Editing a minibinder against a Lysobacter XRE family regulator

The target is an XRE family transcriptional regulator from Lysobacter, possibly a single domain of it. Its site is a hydrophobic patch of helices and loops, bordered by charged side chains.

Target sequence: MDAVTNTCLPNARFVRYLKPGDKPELATVQRIADELQVPIAYLFTDSDLLAQMVLAFGLLSEGQQRKALAQIKQQIFLARSSHS

Starting binder, 94 residues: NEEEEEEVKETIKDFQEKIKKIKELVQQAKENQGEEGVEEKVKDLLRFVRFIKRMVKVMKEKAFASGNEEAVEEFEELLEELEELEEELLELLA

Folding the sequences together gives this model.
């Protein structure tokens, strides 16, 4: 959360143009993602937990992303090593 | 400031109208359950509900960061409605 965002909300009035049940065009979804300042993948993710991971990861700097990914890989390695 | 409050209220109304339309479509799907094409419409509606839910969650987090407690409460209410609709749609697919 950036300190600069504490006084206003993003313009989400684009929601009135969304048609329920239809697949929105990618260009439309990209504009929504840009307005909300989220990765486009966040809007397409079915799992709430995975969606939260996508959002959080996208907020990290590149260096922080590398550290987070390394930690995940370590967890995967440990999980495989524990099967014996 | 006052202009921003009007924008937030109008945005909440836009989400409310969309949820109302979703409720109408869910009711139609229940009435026509078992007919051709209804399962696909339910899947499309479920995807749409999840899409809207993700947008509202972001809006709620930003309202919280800005100290707009009234907006936080309104977005939370919308999330509760969307979660109920999601459950109904999943039951139709079960």
């Amino acid at each position: 959360m950036d300190a600069v965002t504490n006084t206003c909300l993003p313009n989400a009035r684009f929601v009135r143009y969304l048609k329920p049940g239809d697949k929105p065009e990618l260009a439309t979804v990209q504009r929504i993602a840009d307005e909300l300042q989220v990765p486009i993948a966040y809007l397409f993710t079915d799992s709430d937990l995975l969606a939260q991971m996508v959002l959080a990861f996208g907020l990290l700097s590149e260096g922080q992303q590398r550290k987070a990914l390394a930690q995940i890989k370590q967890q995967i390695f440990l999980a495989r090593s524990s099967h014996s | 400031n006052e202009e921003e409050e009007e924008e937030v209220k109008e945005t909440i109304k836009d989400f409310q109208e969309k949820i109302k339309k979703i409720k109408e479509l869910v009711q139609q799907a229940k009435e026509n359950q078992g007919e051709e094409g209804v399962e696909e419409k339910v899947k499309d509606l479920l995807r749409f509900v999840r899409f809207i839910k993700r947008m509202v969650k972001v809006m709620k987090e930003k309202a919280f960061a800005s100290g707009n407690e009234e907006a936080v409460e309104e977005f939370e209410e919308l999330l509760e409605e969307l979660e109920e609709l999601e459950e109904e749609l999943l039951e139709l697919l079960a």

The binder meets this site with its first two helices. Every structure and outcome here is computed, and none comes from a measurement.

Trial 1. Making D14W and I22W in the binder weakens predicted binding. In helix 1, Trp14 gives up the aspartate's salt bridge to target Arg13, while Trp22 lies against target Pro20 as isoleucine did. Binder Lys18 also loses its hydrogen bond to the backbone of target Arg16. The lost polar contacts may explain the drop, but neither edit can be blamed alone. The starting design remains the baseline.

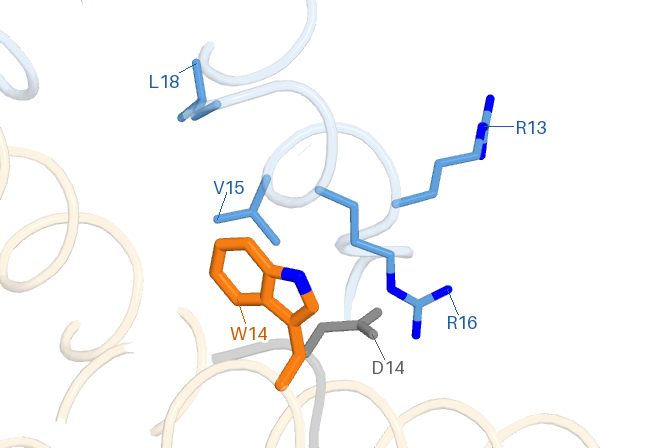
D14W near target Arg13, Val15 and Arg16, with the old side chain gray, the new one orange and target residues blue. These views use one predicted model apiece and draw its polar contacts as dashes; a bond that most other predictions lack is treated as absent in the text.

Trial 2. For the E4M and M55L variant, the modelled interface binds about as well. Binder position 4 touches target Cys8 either way. In helix 2, Leu55 keeps the methionine's contact with target Phe14 but loses Val15, Ile32 and Leu36, with no evident net cost. Neither edit is kept.

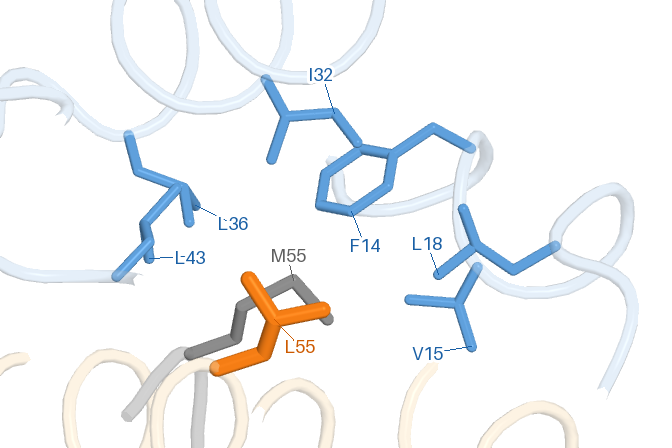
M55L among target Phe14, Val15, Ile32 and Leu36.

Trial 3. The outcome of K62R is no real change in predicted binding. Arginine still rests on target Pro10 and adds a hydrogen bond to the backbone of target Leu36, while binder Ala63 loses target Leu9. The baseline stands.

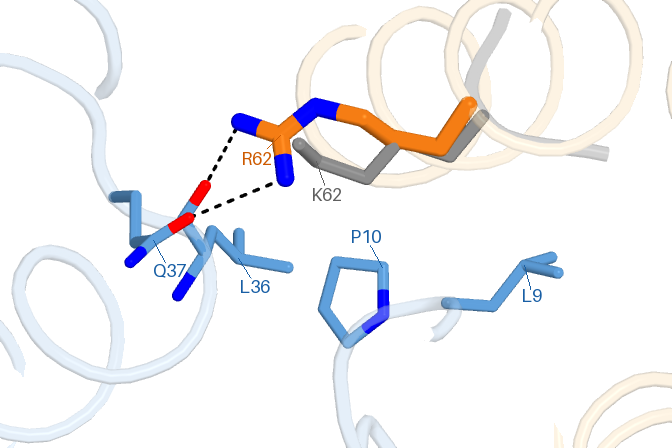
K62R beside target Leu9, Pro10 and Leu36.

Trial 4. With E7Q and D44S, the binder is expected to hold the target about as firmly. Binder position 7 only grazes the target before and after, and Ser44 meets target Gly21 as aspartate did. Both charges seem dispensable here, and the edits are dropped.

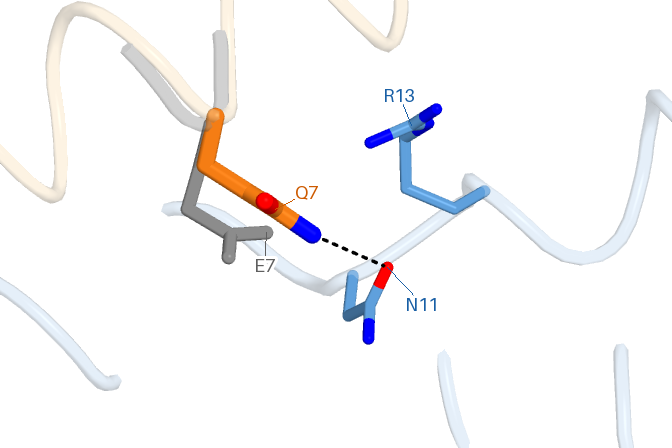
E7Q near target Asn11 and Arg13.

Trial 5. As a variant of the baseline, R50K is predicted to be a similarly effective binder. Both positive side chains merely brush target Asp46, so there is little to disturb. Arginine stays.

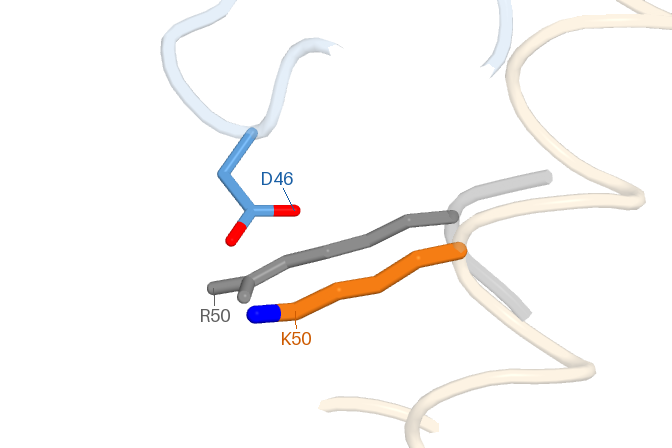
R50K near target Asp46.

Trial 6. I52V in the binder leaves computed binding about as it is. Removing a methyl group ends faint contacts with target Val15 and Leu18, which apparently contribute little. The edit is set aside.

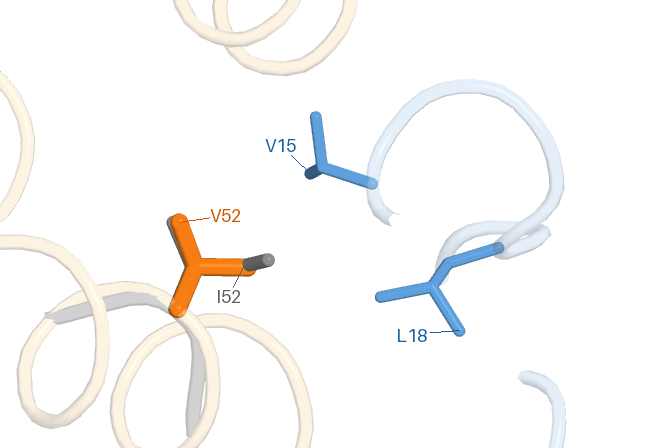
I52V near target Val15 and Leu18.

Trial 7. For the E10Q and A63Q variant, predicted binding is much the same. Binder Gln10 lacks the glutamate's contact with target Arg13, and Gln63 lacks the alanine's contact with target Leu9. A new salt bridge from binder Asp14 to target Arg16 may compensate. Neither edit goes forward.

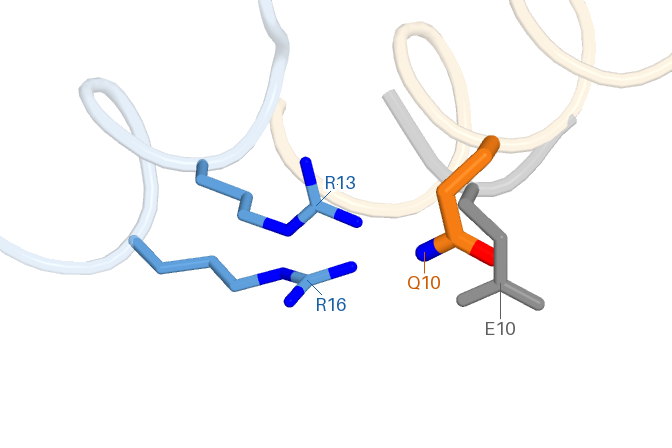
E10Q beside target Arg13 and Arg16.

Trial 8. The outcome of L45Y is essentially unchanged binding in the model. Tyrosine sits against target Pro20 just as leucine did, and its ring finds no new partner. Leucine stays.

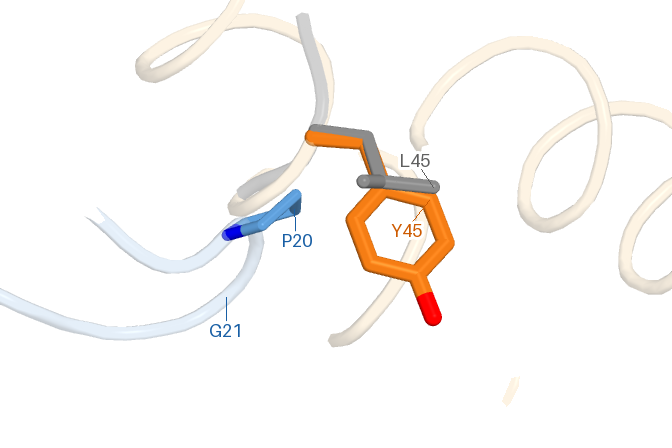
L45Y beside target Pro20 and Gly21.

Trial 9. With M55I, the binder is predicted to hold the target more firmly. Ile55 keeps target Phe14, Ile32 and Leu36 while losing Val15, and binder Asp14 gains a salt bridge to target Arg16. That bridge also appears in neutral trials, so it is an unlikely explanation by itself. The stiffer, beta-branched isoleucine may fit this hydrophobic patch better than methionine or leucine. M55I enters the baseline.

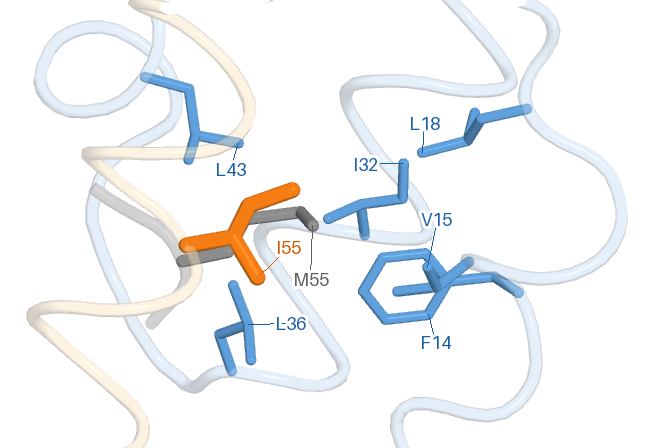
M55I among target Phe14, Val15, Ile32 and Leu36.

Trial 10. On the new baseline, R50K is expected to be about as effective a binder. Binder Arg50 now forms a salt bridge with target Asp46, and lysine preserves it, suggesting that either positive group serves. The edit is not kept.

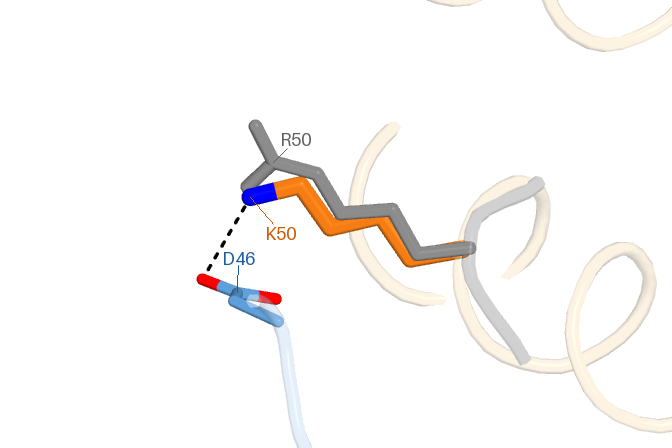
R50K beside target Asp46.

Trial 11. R54F in the binder greatly weakens predicted binding. Binder Arg54 lies against target Tyr42, Leu43 and Ala51, hydrogen bonds to the backbones of Thr45 and Asp46, and forms a salt bridge with Asp48. With phenylalanine, the complex cannot be modelled reliably. The ring has neither charge nor hydrogen bond donors, which probably leaves this target loop without its partner. Arg54 stays.

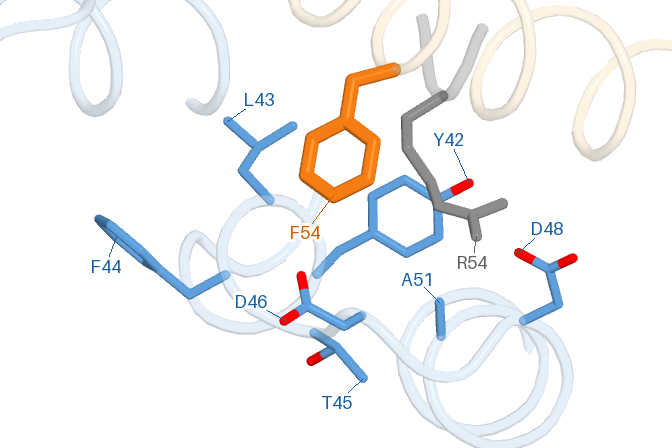
R54F among target Tyr42, Leu43, Thr45, Asp46 and Asp48.

Trial 12. For the F51M and M59F variant, the modelled interface binds better. Binder Met51 keeps target Val29 and exchanges Ile32 and Leu43 for Pro24 and Phe44. Binder Phe59 retains target Leu9, Pro10 and Ala12 and adds Leu36. A flexible chain at one position and a broad ring at the other may each improve the fit, though this trial cannot separate them. Both join the baseline.

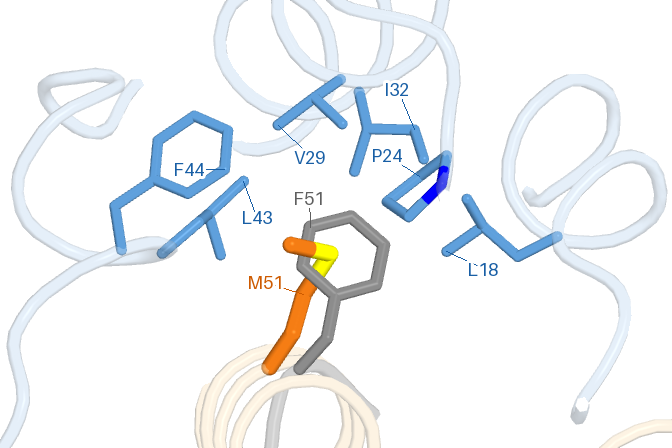
F51M among target Pro24, Val29, Ile32, Leu43 and Phe44.

Trial 13. The outcome of T11W with I55W is a large loss of predicted binding. In the baseline, binder Thr11 touches target Ala12, and binder Ile55 fits against target Ile32 and Leu36. The variant has no trustworthy placement from which to read contacts. Crowding by either bulky indole is plausible, and both edits are discarded.

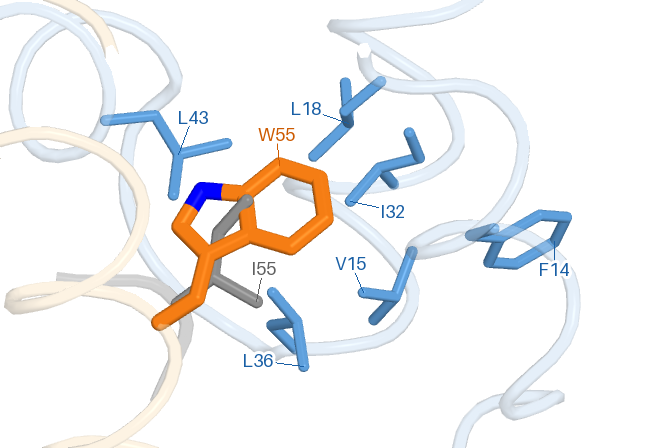
I55W among target Phe14, Ile32, Leu36 and Leu43.

Trial 14. With E35K, the binder is computed to hold the target about as firmly. This binder loop position makes no lasting target contact with either charge, which likely explains the indifference. The baseline is unchanged.

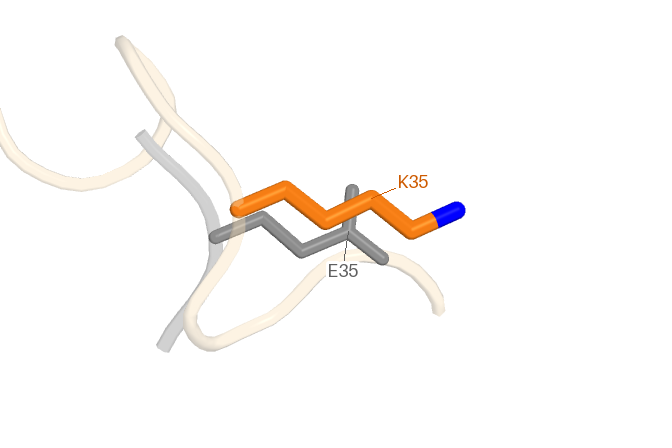
E35K, with no target residue close enough to be drawn.

Trial 15. As a variant of the baseline, D14Y is a weaker binder in the prediction. Binder Asp14 touches target Arg16, and tyrosine extends this to Ala12, Arg13 and Val15. However, binder Glu10 loses its salt bridge to target Arg16, and binder Met51 loses target Val29 and Phe44. Together with trial 1, this suggests that a large aromatic here unsettles contacts elsewhere. Aspartate stays.

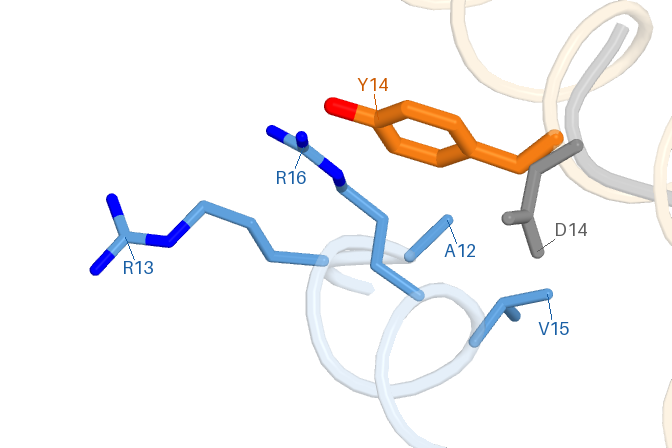
D14Y beside target Ala12, Arg13, Val15 and Arg16.

Trial 16. M51F in the binder weakens modelled binding. The restored ring touches target Leu18, Val29, Ile32 and Leu43 but gives up Pro24 and Phe44, and binder Ile55 loses target Ile32. Because binder Phe59 remains, this reversal isolates a benefit of Met51, perhaps its ability to bend toward a surface the ring misses. Methionine stays.

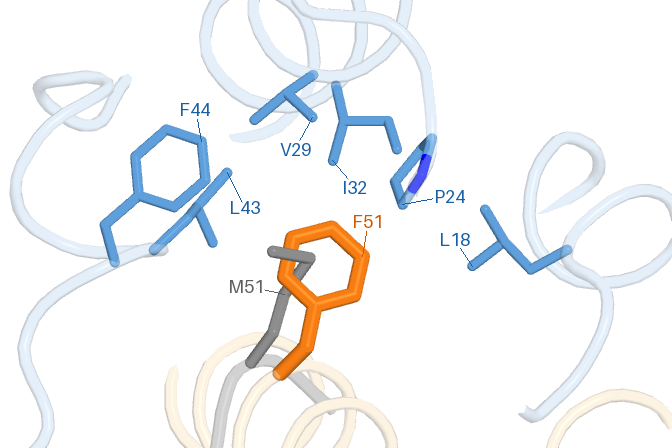
M51F among target Leu18, Pro24, Val29, Ile32 and Phe44.

Trial 17. For the K62A variant, the interface is predicted to bind better. Alanine keeps target Pro10 and loses Leu9, while binder Ile55 gains target Leu43. Since the long arginine was neutral on the starting design, a short side chain may let helix 2 settle more comfortably, though the contacts do not establish this. K62A is kept.

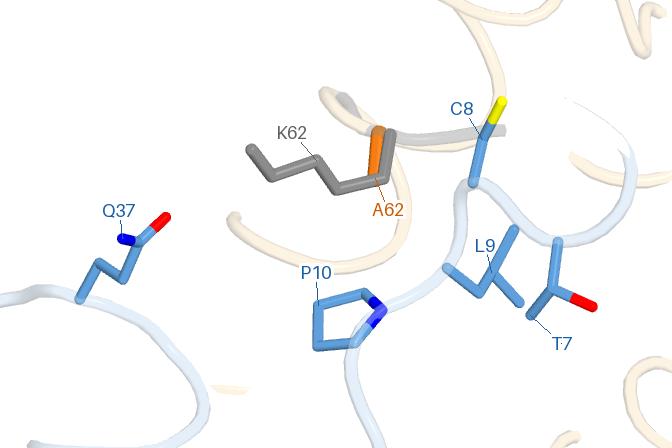
K62A near target Cys8, Leu9 and Pro10.

The best design carries F51M, M55I, M59F and K62A. It is predicted to bind far better than the start, and its interface is modelled with confidence.

Final sequence: NEEEEEEVKETIKDFQEKIKKIKELVQQAKENQGEEGVEEKVKDLLRFVRMIKRIVKVFKEAAFASGNEEAVEEFEELLEELEELEEELLELLA

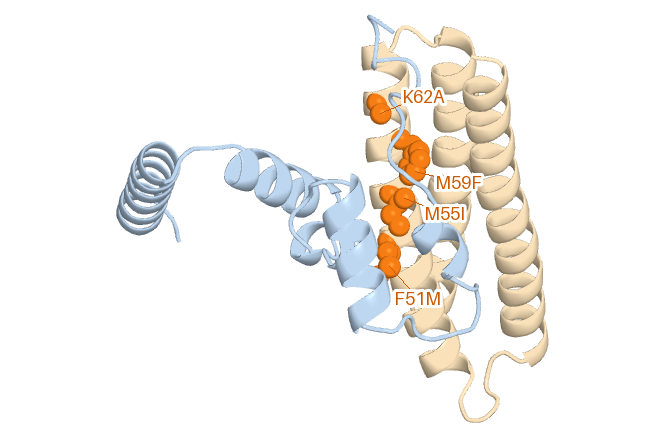
The final complex, with the target pale blue, the binder pale orange and the side chains changed from the start as orange spheres.

The predictions favor a binder whose second helix combines a polar anchor with well-fitted hydrophobic side chains. The anchor is binder Arg54, which pairs with target Asp48 and hydrogen bonds to the nearby backbone. Binder position 51 favors flexible methionine against target Pro24, Val29 and Phe44. Position 55 favors isoleucine against target Val15, Ile32, Leu36 and Leu43, and position 62 favors small alanine beside target Pro10. Binder Phe59 spans target Leu9, Pro10, Ala12 and Leu36, although its own benefit is never isolated.

In the final model, binder Phe48 and Lys18 cover the target loop from Leu18 to Pro20, and binder Val58 meets target Leu36 and Tyr42, but these positions are untested. Binder position 50 accepts arginine or lysine, and the edits tried at 4, 7, 35, 44, 45 and 52 make little difference.

The predictions argue against phenylalanine at binder position 51 or 54, large aromatics at 14, and tryptophans at 11 and 55 together. On this site they favor keeping the arginine anchor and matching shape over adding bulk.